Design review: a nanobody against a halobacterial output domain

An arginine sits on a loop at this binding site, near a helical stretch carrying aspartates and a strand lined with hydrophobic side chains. The target is a halobacterial output domain-containing protein from Halomicrobium zhouii, possibly just one domain of it, and the binder is a 120-residue nanobody. All structures and binding effects described here are computed, and none has been measured.

Target sequence: MLHTQPMERPVDRVLAAVAAAEETDLLSLQPPLGDVVDADALNALVSGSQDRAGADVTVQFTYRGHDVTVGPDGDVELQ

Starting nanobody: QVQLQESGGGLVQAGGSLRLSCAASGSTFRIYLMGWYRQAPGKQRELVAHSAKTGMLIYADSVKGRFTISRDNAKNTVYLQMNSLKPEDTAVYYCNAVERFSRDDEEDYWGQGTQVTVSS

The predicted pose of the binder on its target:
């Protein structure tokens, strides 16, 4: 069903990308992503320009040893 | 309360570099974001970069790859290394710190601003 691929939240995209890269279950990832980033802020940045920011932004952090980059479109890159 | 002191602004030729510093003092325990906004004449203030206490970094797309934010937690100081400067980077740069108590309970602190002028 085409609607089974909704616009995912950036937090969910990060978790999915890391789980895929490590070939592990998404629910087993530790620590919780929320310990590393502000999940609400990350999700808000990708759903559009933040009123506060006034610009498109890129977010960077390290999670489970991956250097994660999240662009303004919600695209996740791992290194 | 939190007080912010910026330094490092000035006049530089295009292609040059500057390093901004912002030191926080006072009750800094709940600060989770520190960084910079900028405002050019006749324009709205815009984010340049933030550094979260968690290590998350946020960059405006217009400065990504040219600017690097870093933080010294021992000094409660954040730095902005600005490379490959362009005339469009000319603005007053304001240090910003954000305390967060909950999603709906945040408080902002602002520095006085430091002028960065990039000549062509």
């Amino acid at each position: 069903m085409l609607h089974t691929q909704p616009m995912e939240r950036p937090v969910d995209r990060v978790l999915a990308a890391v789980a895929a890269a490590e070939e592990t279950d998404l629910l087993s990832l530790q620590p919780p992503l929320g310990d590393v980033v502000d999940a609400d802020a990350l999700n808000a940045l990708v759903s559009g320009s933040q009123d506060r920011a006034g610009a498109d932004v890129t977010v960077q952090f390290t999670y489970r040893g991956h250097d994660v980059t999240v662009g303004p479109d919600g695209d996740v890159e791992l290194q | 309360q939190v007080q912010l002191q910026e330094s490092g602004g000035g006049l530089v030729q295009a292609g040059g570099s500057l390093r901004l510093s912002c030191a926080a003092s006072g009750s800094t325990f709940r600060i989770y974001l520190m960084g910079w906004y900028r405002q050019a004449p006749g324009k709205q203030r815009e984010l340049v970069a933030h550094s979260a206490k968690t290590g998350m970094l946020i960059y405006a797309d217009s400065v990504k790859g040219r600017f690097t934010i870093s933080r010294d937690n021992a000094k409660n100081t954040v730095y902005l290394q600005m490379n490959s400067l362009k005339p469009e980077d000319t603005a007053v740069y304001y240090c910003n710190a954000v305390e967060r108590f909950s999603r709906d309970d945040e408080e902002d602190y602002w520095g006085q601003g430091t002028q960065v002028t990039v000549s062509s």

Numbering is sequential along each chain and follows no antibody scheme. In the starting model, binder Leu57, Tyr59 and Asp61 form backbone hydrogen bonds with target Gln60, Thr58 and Asp56. Binder Tyr37 and Asp108 hold the loop arginine, Arg52, while binder Arg100 and Arg103 form salt bridges with target Asp38 and Asp40.

The first variant, Y32V, replaces a CDR1 tyrosine that grazes target Asp38. Calculations indicate that it disfavors complex formation, so the starting design stands. The valine finds no lasting contact, and binder Leu47 loses its backbone hydrogen bond and packing with target Ala53. Losses so far from the mutation suggest that the nanobody sits differently.

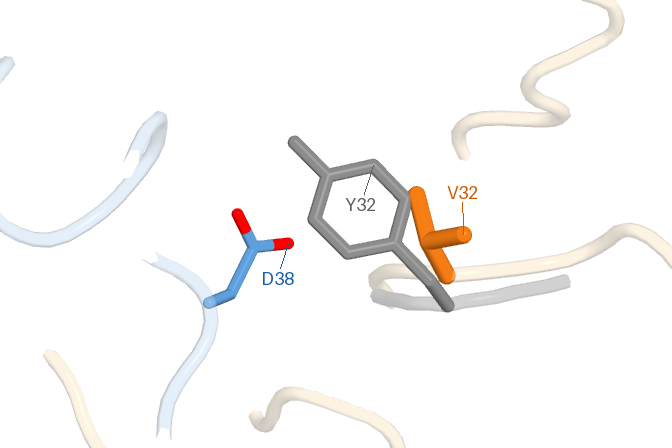
Y32V beside target Asp38, with the old side chain in gray, the new one in orange and the target's residues in blue. Each close-up shows one of several predicted models, with close polar atoms joined by dashes; a bond that most other predictions lack is treated as absent in the text.

T54G removes a CDR2 threonine side chain that lightly touches target Val36. Here is what it does in the model: it raises affinity, and the variant becomes the best design so far. The glycine still only brushes Val36, but neighboring binder Lys53 now rests against target Val37. Glycine's small size and backbone freedom may let the loop settle closer.

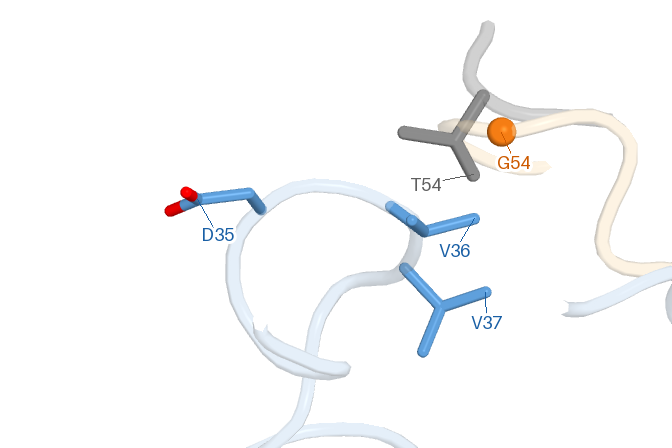
T54G with target Asp35, Val36 and Val37.

Y32N returns to the binder tyrosine at the edge of target Asp38. With this mutation, the best design so far is predicted to be outperformed, and Asn32 is carried forward. Its own contact with Asp38 remains marginal, but binder Leu33 gains packing on target Ala41 and binder Met56 on Asp38, while binder Tyr59 leaves target Gln60. The benefit probably comes through these neighbors.

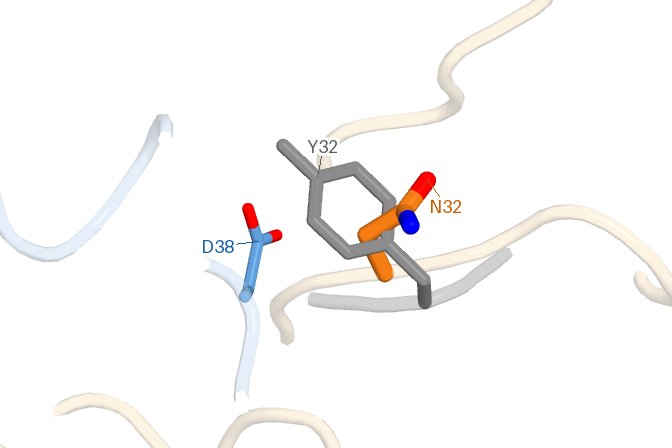
Y32N near target Asp38, with the old binder laid onto the new pose.

D105I puts a hydrophobic side chain in place of a CDR3 aspartate that has no stable target contact. Predicted affinity, relative to the best design so far, is maintained, and the mutation is not kept. The isoleucine also stays clear of the target, which likely explains the indifference.

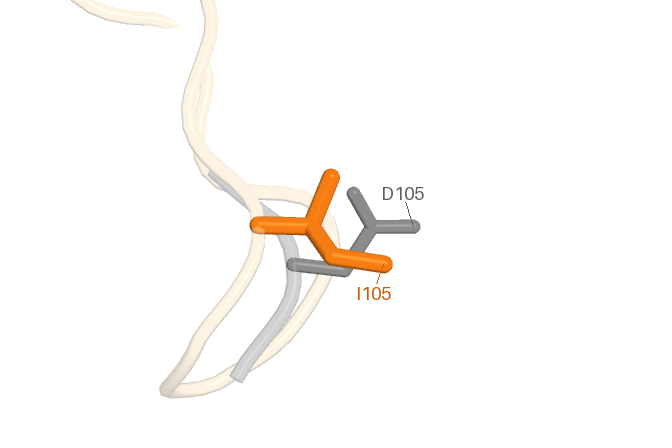
D105I, with no target residue close enough to be drawn.

N32D gives a negative charge to the binder asparagine that skims target Asp38. From what the model says, it likely diminishes binding, so Asn32 stays. The aspartate makes no steady contact. Binder Leu33 leaves target Ala41, and binder Tyr37 loses its hold on the target's Arg52 backbone and Ala53, although binder Tyr59 regains target Gln60. Since asparagine and aspartate are similar in shape, repulsion from Asp38 is a plausible cause.

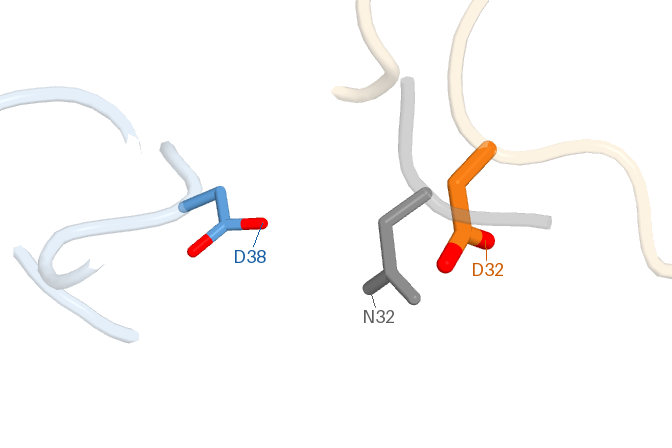
N32D beside target Asp38.

M56R and L57Y come together in CDR2. Binder Met56 lies against target Val37, Asp38, Ala41, Leu42, Val59 and Phe61, and binder Leu57 pairs its backbone with target Gln60. In this binder, the pair sharply reduces predicted binding and is dropped. The model cannot place the variant on the target with confidence. Forcing a charge into a largely hydrophobic pocket is a likely problem, though this variant does not separate the mutations.

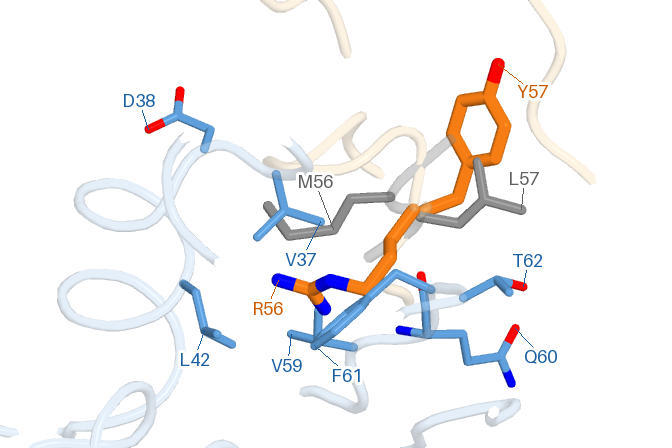
M56R and L57Y laid onto the earlier design's pose, with target Val37, Asp38, Leu42 and Val59 through Thr62.

A52G trims a CDR2 alanine in faint contact with target Asp38, and E99L replaces a CDR3 glutamate with no regular partner on the target. Calculations indicate that together they favor complex formation, and both are carried forward. Neither new residue holds the target directly. Instead, binder Phe101 gains packing on target Asp40 and Ala41, and binder Leu33 on Asp38. Binder Met56 gives up target Asp38 and Phe61, and binder Arg100 loses its salt bridge. Better packing along the target helix appears to outweigh those losses.

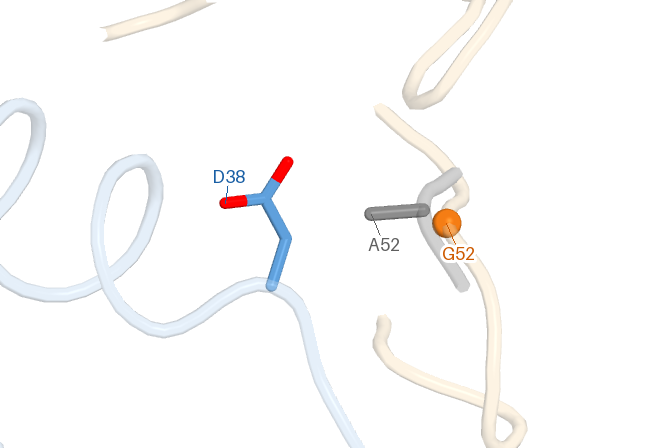
A52G beside target Asp38.

L33K puts lysine in place of the CDR1 leucine that now lies on target Asp38 and Ala41. Here is its predicted effect: it lowers affinity greatly, so Leu33 stays. Despite the nearby aspartate, the lysine finds no stable partner. Binder Tyr37 and Glu46 lose contacts along the target's Arg52 loop, while binder Met56 and Tyr59 regain some on the strand. The position seems to need nonpolar packing more than a complementary charge.

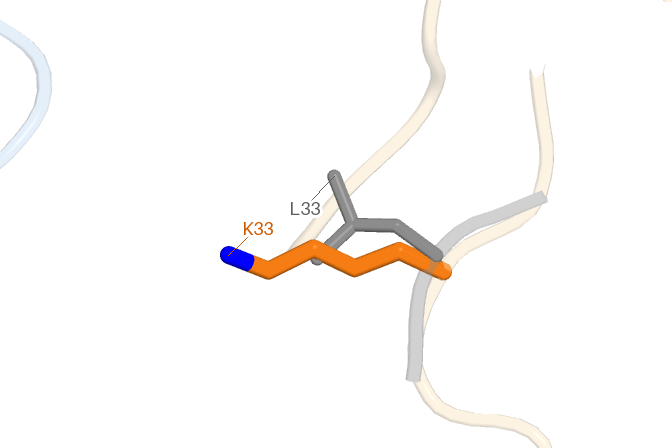
L33K, with the old binder laid onto the new pose and no target residue near enough to be drawn.

I58V shortens a CDR2 isoleucine that sits against target Val57 and Val59. If it goes ahead, the best design so far is expected to be matched, so Ile58 is retained. The valine keeps both partners and also reaches target Leu45. Either branched hydrophobic side chain apparently suits this patch.

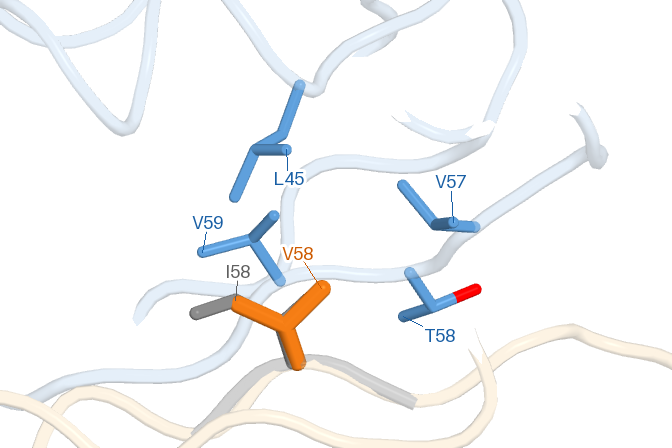
I58V with target Leu45, Val57, Thr58 and Val59.

L99E restores the original glutamate where the binder's leucine makes no lasting target contact. Computed affinity holds level with the best design so far, which keeps Leu99. The glutamate likewise has no partner, and binder Leu33 slips off target Asp38. Because this variant has A52G without E99L, it points to the glycine as the source of their joint gain.

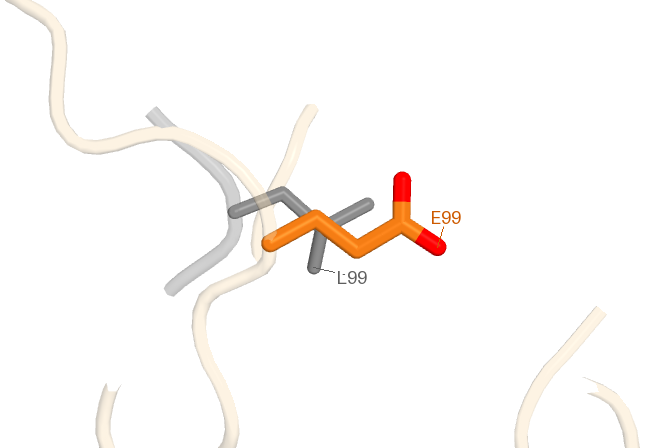
L99E, with no target residue within drawing distance.

E106M replaces a CDR3 glutamate that both leans on target Arg52 and forms a salt bridge with it. According to the model, this likely has no effect on binding, and it is not adopted. Methionine preserves the packing without the charge pair. That salt bridge may add little, perhaps because binder Asp108 already pairs with the same arginine.

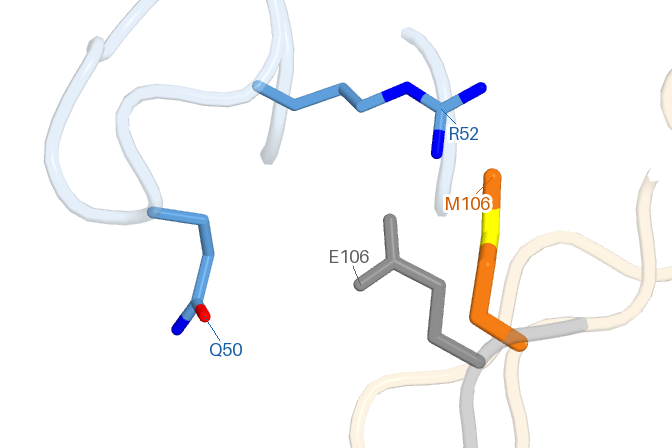
E106M with target Gln50 and Arg52.

S102N enlarges a CDR3 serine that does not consistently touch the target. In this binder, it does not alter predicted binding, and Ser102 stays. The asparagine gains no steady contact either, so the exchange of polar groups probably leaves the interface as it was.

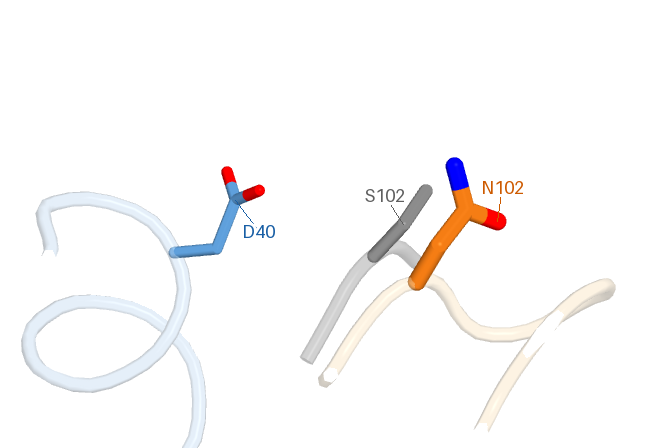
S102N near target Asp40.

M56I and F101I change two hydrophobic binder residues at once. Met56 contacts target Val37, Ala41, Leu42 and Val59, while Phe101 spans target Asp40, Ala41, Ala44, Leu45 and Arg52. Calculations indicate that the pair strongly disfavors complex formation, and neither is kept. Ile56 reaches only target Val59 and Phe61, and Ile101 has no stable contact. Binder Leu33 and Glu46 lose their packing, although binder Arg100 recovers its salt bridge. The isoleucines may lack the reach to hold the helix, but their separate costs are unknown.

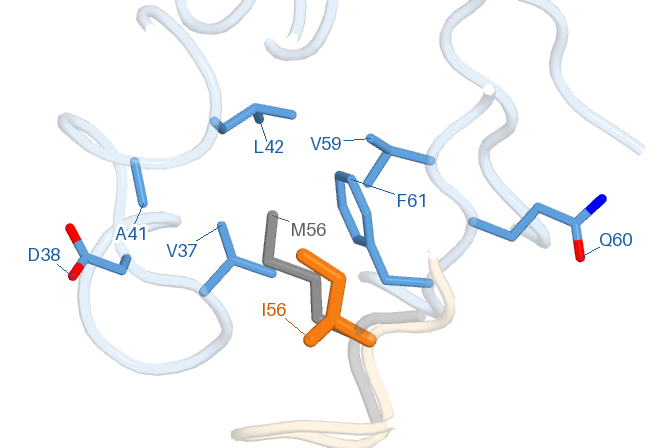
M56I with target Val37, Asp38, Ala41, Leu42, Val59, Gln60 and Phe61.

M56K changes only the binder methionine nestled among target Val37, Ala41, Leu42 and Val59. Here is what it does to modelled affinity: it lowers it steeply, and Met56 remains. No reliable bound arrangement emerges. Lysine is long and flexible like methionine, so the likely difficulty is burying its charge among nonpolar side chains, which also fits the arginine variant.

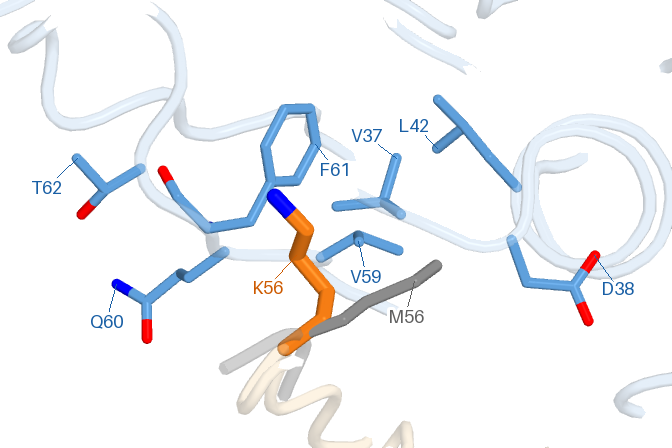
M56K laid onto the earlier design's pose, with target Val37, Asp38, Leu42 and Val59 through Thr62.

N32Y restores tyrosine where the binder's asparagine grazes target Asp38, and F101L removes the binder ring lying between the target helix and Arg52. If both go ahead, the best design so far is predicted to be much the better binder, so they are set aside. Tyr32 presses against Asp38, but Leu101 loses touch with the target. Binder Leu33, Glu46 and Leu47 shed contacts, while binder Met56 regains target Phe61 and binder Arg100 regains Asp38. Both variants lacking Phe101 fare poorly, which suggests that the ring matters, though neither isolates it.

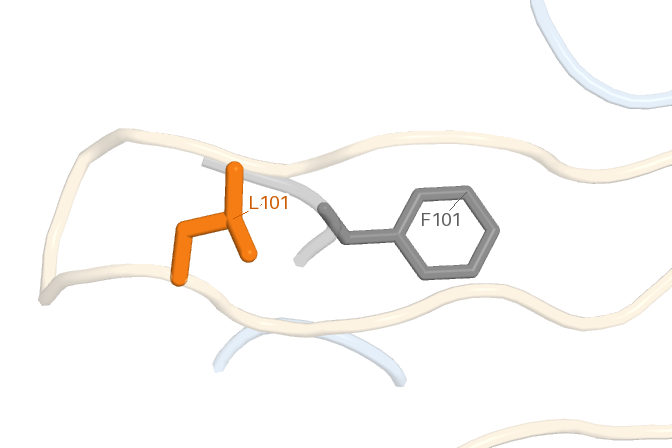
F101L, with the old binder laid onto the new pose and no target residue close enough to appear.

Y59H alters a CDR2 tyrosine whose backbone hydrogen bonds to that of target Thr58. Predicted affinity is maintained against the best design so far, which keeps Tyr59. Histidine makes the same bond, and binder Asp61 no longer sits close to the like charge of target Asp56. A contact made through the main chain would be expected to tolerate such a swap.

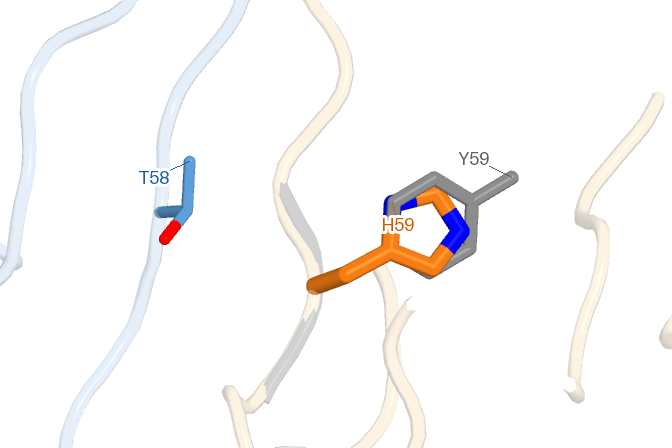
Y59H beside target Thr58.

Y59L and E106F replace the binder tyrosine paired with target Thr58 and the binder glutamate bridged to target Arg52. From what the model says, they likely leave binding unchanged, and neither is carried forward. Leucine keeps the backbone bond, and phenylalanine lies against Arg52 without a salt bridge. This agrees with the tolerance seen earlier at each position.

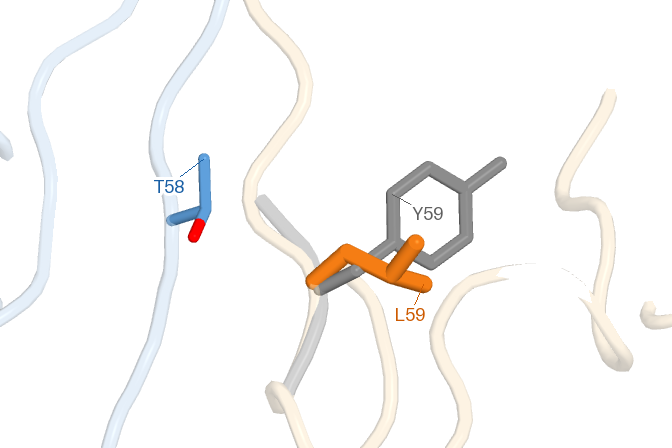
Y59L beside target Thr58.

The best design overall carries Y32N, A52G, T54G and E99L. It is predicted to bind far better than the starting nanobody, and its interface is modelled with confidence.

Final sequence: QVQLQESGGGLVQAGGSLRLSCAASGSTFRINLMGWYRQAPGKQRELVAHSGKGGMLIYADSVKGRFTISRDNAKNTVYLQMNSLKPEDTAVYYCNAVLRFSRDDEEDYWGQGTQVTVSS

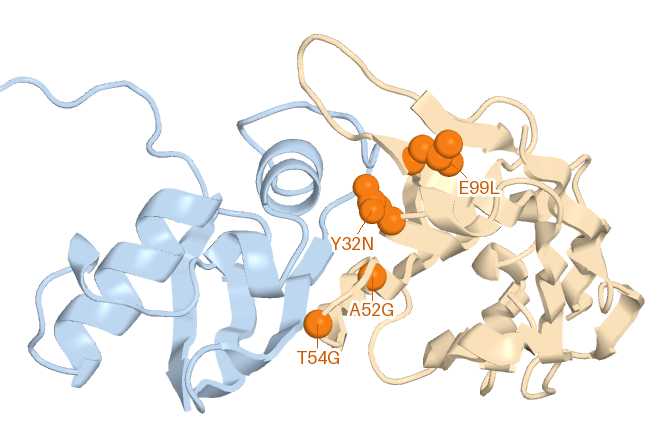
The whole final complex, with the target in pale blue, the binder in pale orange and the side chains that differ from the start as orange spheres.

The predictions favor a binder that pairs its backbone with the target from Asp56 to Gln60 and covers the adjoining helix with hydrophobic side chains. Binder Met56 fills the pocket formed by target Val37, Ala41, Leu42 and Val59, and binder Leu33 covers target Asp38 and Ala41. Binder position 58 takes isoleucine or valine, and position 101 probably needs its aromatic ring. Binder Tyr37, Glu46, Leu47 and Asp108 hold the target's Arg52 loop, though no variant tests them.

Around that core, the predictions favor glycine at binder positions 52 and 54 and neutral asparagine at 32, all of which seem to help other residues pack. Binder positions 59, 99, 102, 105 and 106 tolerate the substitutions tried without a clear gain. The changes to avoid are a positive charge at binder position 33 or 56, valine or aspartate at 32 and, less certainly, a smaller aliphatic side chain at 101.